# Side-chain swaps in a minibinder against a Cohaesibacter universal stress protein

The target is a nucleotide-binding universal stress protein of the UspA family from Cohaesibacter, or possibly one domain of it. The surface covered by the binder is largely helical and mixes aromatic, aliphatic and acidic side chains, with a strand and nearby loops completing the site. The 70-residue minibinder meets it mainly through its first and third helices.

Target sequence: MVNKILVAIDIEHRDSAVRALKQAKLLAEACDAEIHVCFVLAYGFYDYVKPFLVEEVLKDTIANVKVELVGVIRQAGLSDEFVSRHVLKGGVHQQILLLAEKLKPAYIVLNGHSPDATSGVTGPVTAHIARLAPCNLLIVK

Starting binder sequence: MSEKEKKEQEELPKKIQKLMKKMSKEVESPEEAEEIINEIEEDIEKMPGGPVFLKLVVKALRKQLKKAKQ

The predicted pose of the binder on its target:
């Protein structure tokens, strides 16, 4: 069985995402682990536009998200060729936990930043995952 | 932040939604589509947090418009 590190990032907070990936790189090297990166397209954040996107525009948008994700991965000093990428849709903590159940990673790596965190040091997503995670959790600030 | 500024920020997602709906169903010309896309982009720049996802939607819309003009 190959060890896995699951890194959940948010393209809306690029600097925080890069910091989380750099820590995940150190963990993966220490554990001889595969890196899996995920980004969740949260319903609440884009529900106000998604129903009105024609299929071609939606497909192109998802492709653009994937390109953005590659950019973040490369900025963190990782080869995107050796990083598995997951673009998920739905409730953020729910989708991360479902993927973790599937991958059974040794660690879930999160940043402590929330998309809504004009007021917060910790995000509601991070709190939910900390309570429910089936494995070790690293919160990168 | 003034009461007017607070109301404008709260209404931006709804305005963008209406513009997206118009783009999908009611546009009659490439010129009208371009005007709507420009307005969406302007409204996105007013949103706190710099919504990357919406900017990527605008990029996809502009690509579709470019194909329609060819």
């Amino acid at each position: 069985m190959v060890n896995k590190i699951l890194v959940a990032i948010d393209i809306e907070h690029r600097d925080s995402a890069v910091r989380a990936l750099k820590q995940a790189k150190l963990l993966a090297e220490a554990c001889d682990a595969e890196i899996h990166v995920c980004f969740v397209l949260a319903y609440g954040f884009y529900d106000y536009v998604k129903p009105f996107l024609v299929e071609e525009v939606l497909k192109d948008t998802i492709a653009n998200v994937k390109v953005e994700l590659v950019g973040v991965i490369r900025q963190a000093g990782l080869s995107d060729e050796f990083v598995s990428r997951h673009v998920l849709k739905g409730g953020v903590h729910q989708q991360i936990l479902l993927l973790a159940e599937k991958l059974k990673p040794a660690y879930i790596v999160l940043n402590g930043h929330s998309p809504d965190a004009t007021s917060g040091v910790t995000g509601p997503v991070t709190a939910h995952i900390a309570r429910l995670a089936p494995c070790n959790l690293l919160i990168v600030k | 932040m003034s009461e007017k500024e607070k109301k404008e920020q709260e209404e931006l997602p709804k305005k963008i939604q209406k513009l997206m709906k118009k783009m999908s169903k009611e546009v009659e010309s490439p010129e009208e589509a371009e005007e709507i896309i420009n307005e969406i982009e302007e409204d996105i720049e007013k949103m706190p947090g710099g919504p990357v996802f919406l900017k990527l939607v605008v990029k996809a819309l502009r690509k579709q418009l470019k194909k329609a003009k060819q």

All structures and binding effects described here are computed, and none is measured. Each variant is built on the current lead, the best design up to that point, and ranked against it.

## Helices 1 and 3 at the target surface

The first variant puts aspartate in place of binder Pro13, which rests on target Tyr48 from helix 1, and proline in place of Lys59, which grazes target Asn64 from helix 3. It ranks far lower and is dropped. No reliable pose is predicted. A charge beside an aromatic ring and a proline within a helix are both plausible liabilities, but their effects cannot be separated.

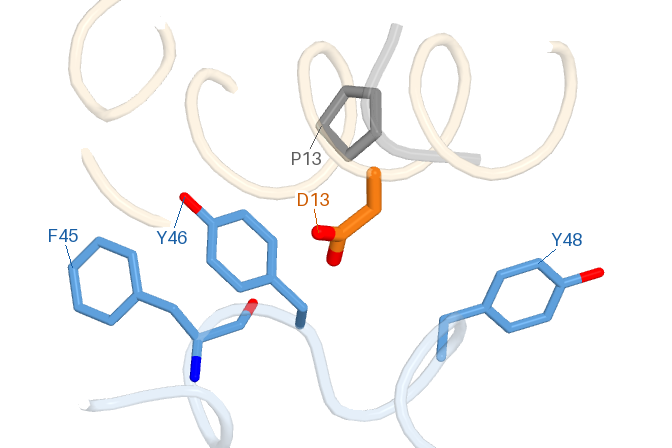
Aspartate in place of binder Pro13 near target Phe45, Tyr46 and Tyr48, with the old side chain gray, the new one orange and target residues blue. Throughout, dashed lines are the polar contacts of just the one model drawn; the text counts only contacts that most of the models share.

Next comes leucine alone in place of binder Pro13, the residue against target Tyr48. This variant ranks higher and becomes the current lead. Leucine keeps that contact and also reaches target Phe45. Its longer nonpolar side chain probably covers the rings better, and it suits a helix better than proline does.

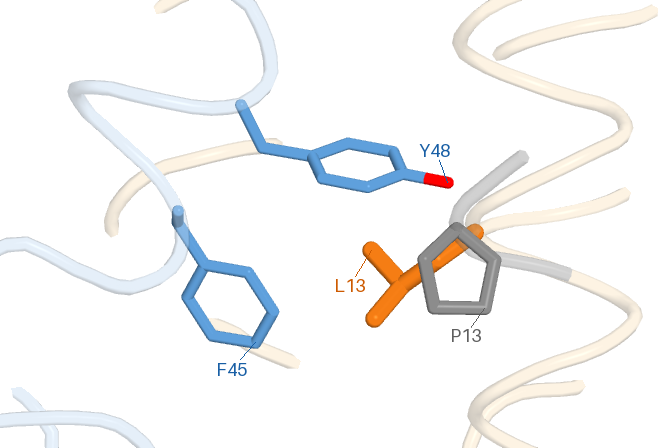
Leucine in place of binder Pro13, with target Phe45 and Tyr48.

In helix 3, asparagine goes in place of binder Leu56, which lies against target Asn64 and Val65 and forms a backbone hydrogen bond to Asn64. The variant ranks far lower, so leucine stays. The model cannot place this binder with confidence. Asparagine is close to leucine in size, but its polar amide is probably a poor partner for the valine.

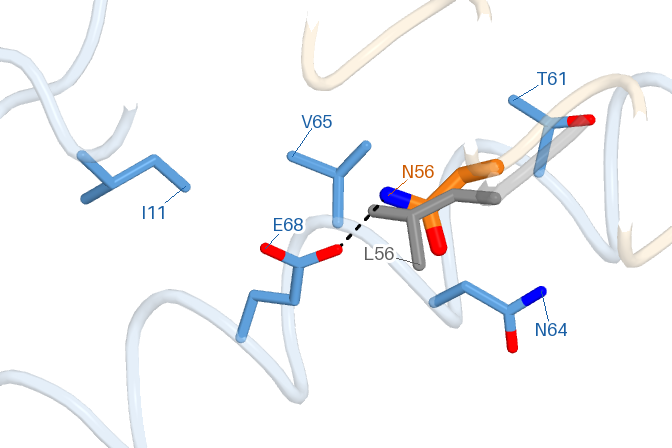
Asparagine in place of binder Leu56, with target Ile11, Thr61, Asn64, Val65 and Glu68.

Back in helix 1, glutamine is tried in place of binder Met20, which contacts target Val49 and Phe52. It ranks higher and is carried forward. The new amide hydrogen-bonds to the backbone of target Phe52 and Val54, while the side chain lies against target Leu53, Val54 and Val57. Bonding to backbone where a target helix gives way to a loop, which methionine does poorly, is the likely advantage.

Neighboring contacts shift too. Binder Leu13 gains target Val49 and Phe52, and binder Val57 gains target Thr61. Binder Gln17 loses its hydrogen bond and packing with target Tyr48, and binder Lys21 leaves target Phe52.

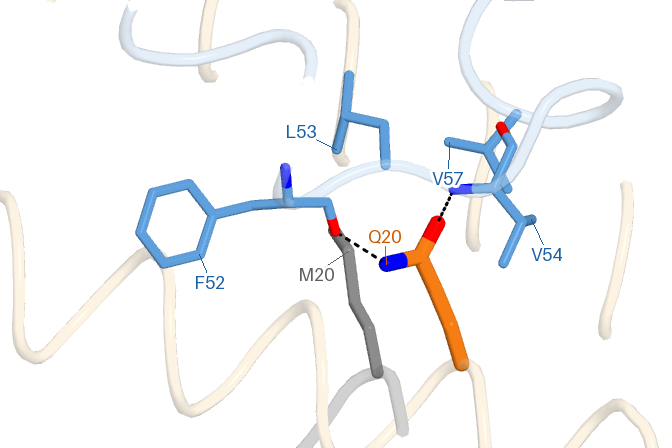
Glutamine in place of binder Met20, with target Phe52, Leu53, Val54 and Val57 and the old binder overlaid on the new pose.

The next variant has leucine in place of binder Gln9, which only brushes target Phe45 and Tyr48, and alanine in place of binder Leu19, which has no lasting target contact. The pair ranks higher, and both swaps enter the current lead. Leu9 settles against both rings, while Ala19 stays out of the interface. Added nonpolar coverage is a plausible cause, although neither swap is tested alone.

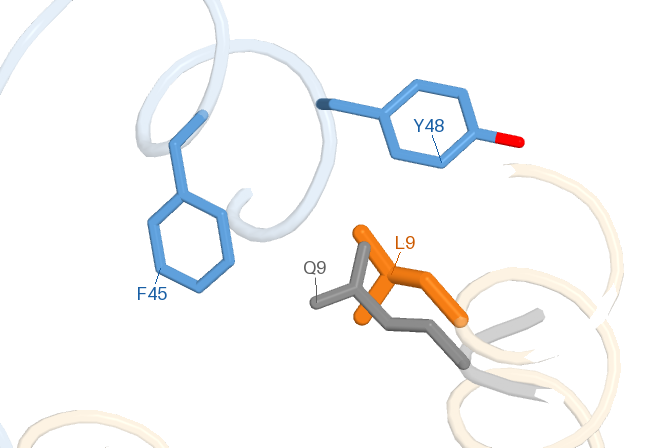
Leucine in place of binder Gln9, with target Phe45 and Tyr48.

## The target-facing side of helix 3

One variant combines arginine in place of binder Phe53 with tryptophan in place of binder Gln64. Phe53 sits among target Leu41, Phe45, Tyr46, Val49, Thr61 and Val65, with its backbone hydrogen-bonded to target Glu12. Gln64 skims target Val54 and Val57.

The combination ranks lower and is set aside. Arg53 retains the backbone bond and forms a salt bridge with Glu12, but of the pocket residues it keeps only Phe45. Trp64 packs against both valines, and binder Leu9 loses target Phe45. Emptying a largely nonpolar pocket probably outweighs the new contacts, though the paired swaps leave this uncertain.

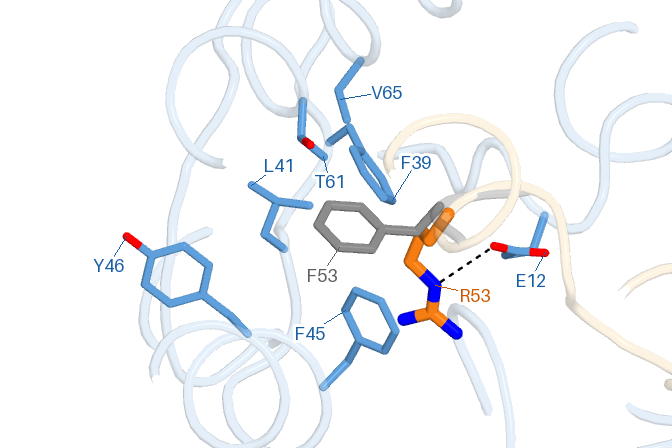
Arginine in place of binder Phe53, with target Glu12, Phe39, Leu41, Phe45, Tyr46, Thr61 and Val65.

Tyrosine is then put in place of binder Ala60, which sits against target Val57 and Asp60. The result ranks far lower and is not kept. Tyrosine holds both contacts and hydrogen-bonds to Asp60, while binder Lys59 gains a salt bridge with target Glu68. However, binder Phe53 loses target Val65 and its backbone bond to Glu12, picking up target Leu53, and binder Val52 loses target Glu68. The bulky ring appears to push helix 3 out of its seat.

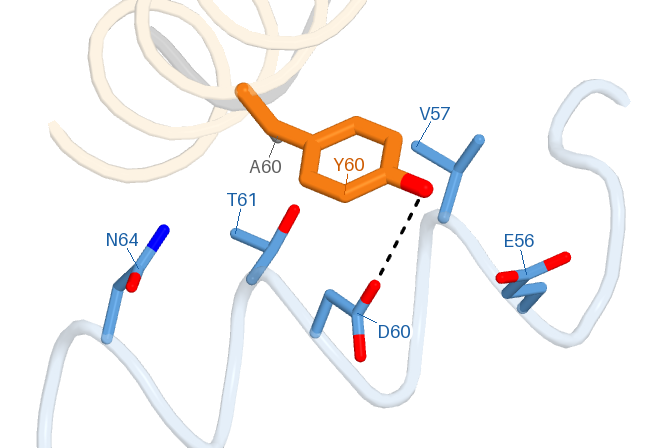
Tyrosine in place of binder Ala60, with target Glu56, Val57, Asp60, Thr61 and Asn64 and the old binder overlaid on the new pose.

## Helix 1 and the target's aromatic residues

Glutamate is tried in place of binder Lys14, which makes no consistent contact with the target. The ranking is essentially unchanged, and lysine remains. Glu14 only grazes target Phe52, so the position is probably too exposed for its charge to matter much.

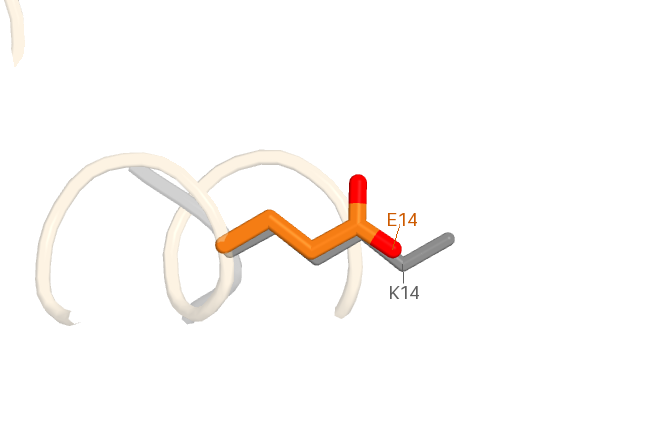
Glutamate in place of binder Lys14, with no target residue near enough to be drawn.

Another variant has phenylalanine in place of binder Leu13, which by now touches target Tyr48, Val49 and Phe52. It ranks lower, leaving leucine in the current lead. The ring touches the same residues, binder Gln64 gains target Val57 and a hydrogen bond to target Glu56, and binder Phe53 loses target Tyr46. These contacts do not clearly explain the decline, though a rigid ring may fit less well than leucine.

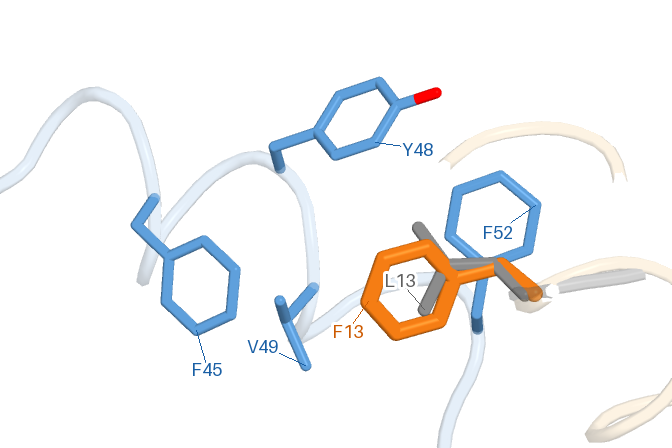
Phenylalanine in place of binder Leu13, with target Phe45, Tyr48, Val49 and Phe52.

One turn earlier in the helix, methionine goes in place of binder Leu9, which covers target Phe45 and Tyr48. The two designs rank about level, and leucine is retained. Methionine keeps only Tyr48, suggesting that contact with Phe45 from this position is dispensable.

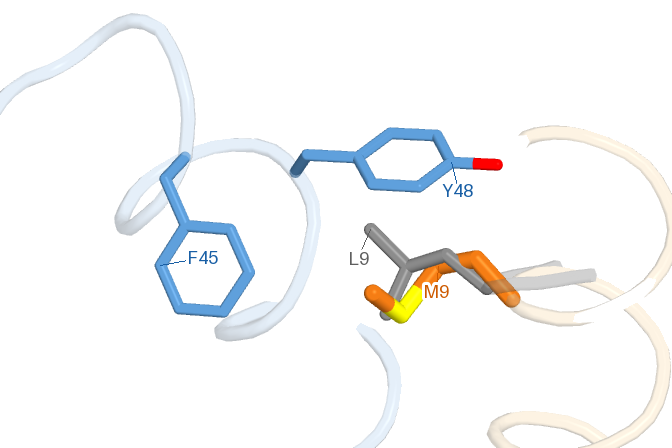
Methionine in place of binder Leu9, with target Phe45 and Tyr48.

Next door, alanine is put in place of binder Glu10, which has marginal contact with target Tyr48. The rank hardly moves, and the swap is not adopted. Alanine touches Tyr48 just as lightly, so the glutamate probably contributes little.

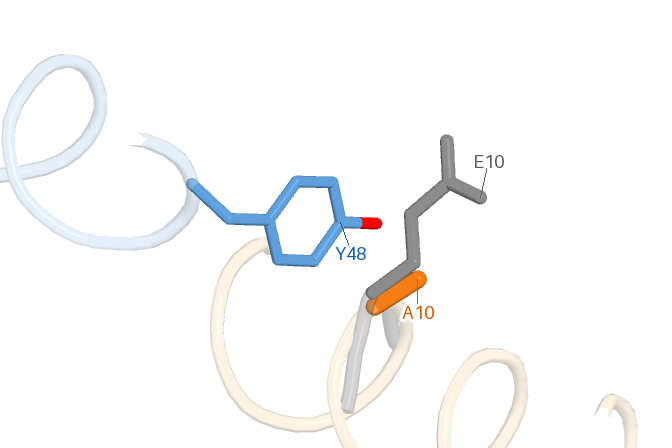
Alanine in place of binder Glu10, with target Tyr48.

## Helix 3 and its neighbors

The following variant has histidine in place of binder Val52 and tyrosine in place of binder Lys63. Val52 nestles against target Ile11, Glu12 and Glu68, with a backbone hydrogen bond to Glu12, while Lys63 forms a salt bridge with target Asp60.

This design ranks far lower and is discarded. His52 keeps the Ile11 and Glu12 interactions but trades packing on Glu68 for a hydrogen bond. Tyr63 touches Asp60 without pairing charges, and binder Leu54 gains target Val49. The lost salt bridge, a poorer fit at position 52, or both could be responsible.

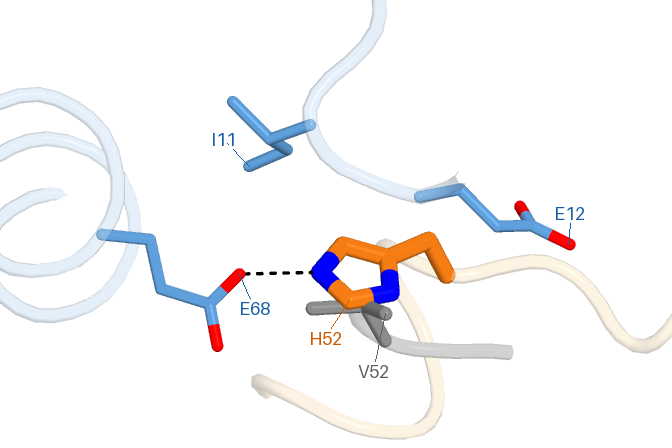
Histidine in place of binder Val52, with target Ile11, Glu12 and Glu68.

On helix 1, glycine is tried in place of binder Ile16, which lightly touches target Phe52 and Leu53. It ranks far lower, and isoleucine stays. Gly16 just reaches target Tyr48, and the interface rearranges. Binder Leu13 loses target Val49 and Phe52, which binder Val57 and Leu61 respectively pick up, and binder Gln17 also leaves Phe52. Because glycine destabilizes helices and leaves a gap, Ile16 probably matters by holding helix 1 in position.

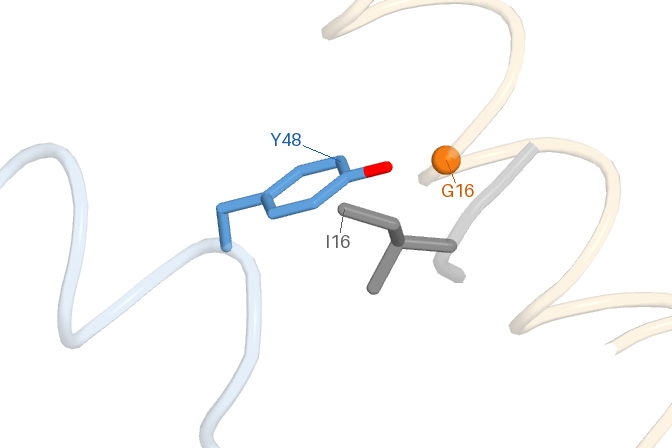
Glycine in place of binder Ile16, with target Tyr48 and the old binder overlaid on the new pose.

Arginine then goes in place of binder Leu54, which rests on target Phe45 from helix 3. The variant ranks far lower and is not carried forward. Arginine finds no stable target contact. Binder Leu9 loses target Phe45, Gln20 loses target Val57, and Phe53 loses target Tyr46. New contacts from binder Lys14, Gln17 and Met47 apparently do not compensate. A charged group probably disrupts the nonpolar cluster around Phe45.

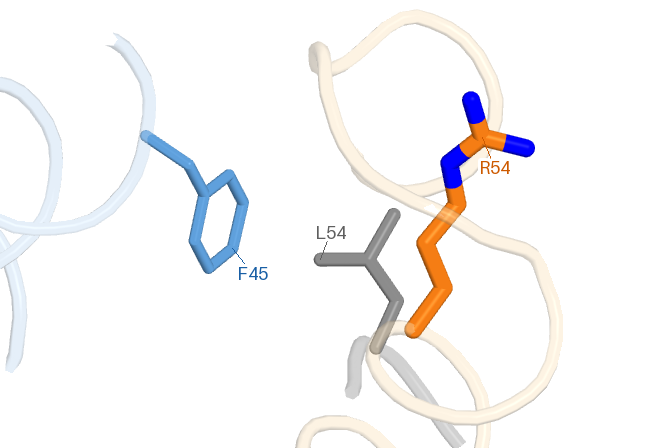
Arginine in place of binder Leu54, with target Phe45.

Isoleucine is tried in place of binder Leu56, which now touches target Asn64, Val65 and Glu68 and still has its backbone bond to Asn64. Relative to the current lead, it ranks lower, so leucine is kept. Isoleucine maintains the packing and adds target Thr61, but the hydrogen bond disappears. Binder Phe53, Val57 and Lys59 lose target Tyr46, Thr61 and Asn64, respectively. Branching near the backbone may shift the helix. Together with the asparagine result, this suggests that the site needs both leucine's nonpolar character and its shape.

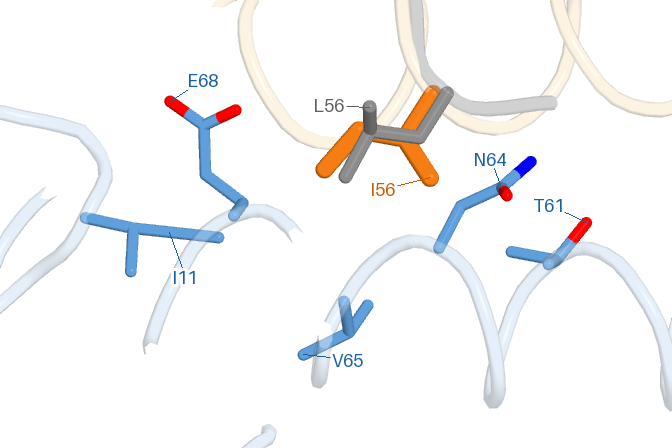
Isoleucine in place of binder Leu56, with target Ile11, Thr61, Asn64, Val65 and Glu68.

A further variant puts serine in place of binder Pro51, a loop residue grazing target Glu12, and glutamine in place of binder Lys67, which forms a salt bridge with target Glu56. It ranks about the same, and the current lead stands. Ser51 hydrogen-bonds to Glu12, while Gln67 hardly reaches Glu56. The gain and loss may cancel, or both may be minor.

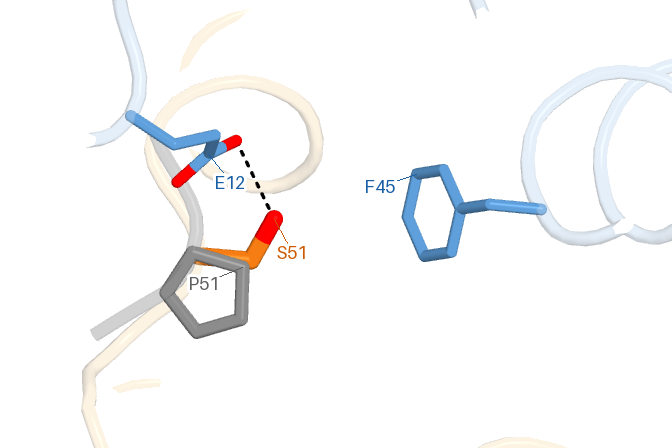
Serine in place of binder Pro51, with target Glu12 and Phe45.

## The resulting interface

The best design has leucine in place of both Gln9 and Pro13, alanine in place of Leu19, and glutamine in place of Met20, all in binder helix 1. It ranks far higher than the starting design, and its interface is predicted with confidence.

Final binder sequence: MSEKEKKELEELLKKIQKAQKKMSKEVESPEEAEEIINEIEEDIEKMPGGPVFLKLVVKALRKQLKKAKQ

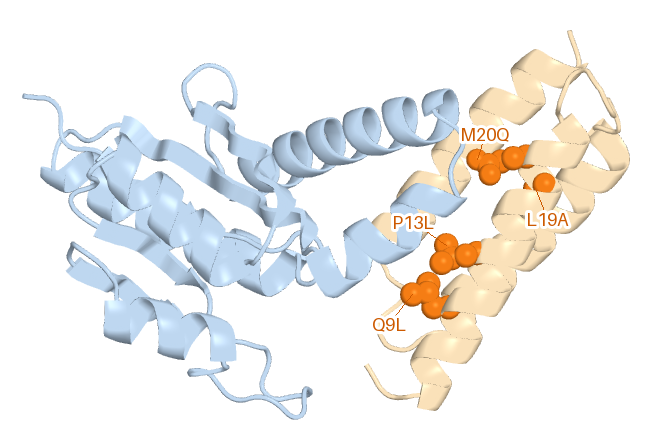
The final complex, with the target pale blue, the binder pale orange and the side chains that differ from the start shown as orange spheres.

On helix 1, the predictions favor medium-sized nonpolar side chains over the target's aromatic patch of Phe45, Tyr48 and Phe52. Leucine suits binder position 13, and leucine or methionine suits position 9. They also favor glutamine at position 20, bonding to the backbone of target Phe52 and Val54, and retaining Ile16 as a likely support. Binder positions 10 and 14 appear tolerant.

On helix 3, they favor leucine at binder positions 54 and 56 and a small residue at 60. Paired swaps give weaker support for keeping Phe53 in its nonpolar pocket, Val52 by the target's Glu12 loop, and Lys63 opposite target Asp60. The modelled results argue against charged or polar groups at the nonpolar contacts, large rings at 13 or 60, isoleucine at 56, and glycine or proline within the helices. An added hydrogen bond or salt bridge is not expected to help when it comes at the cost of this packing.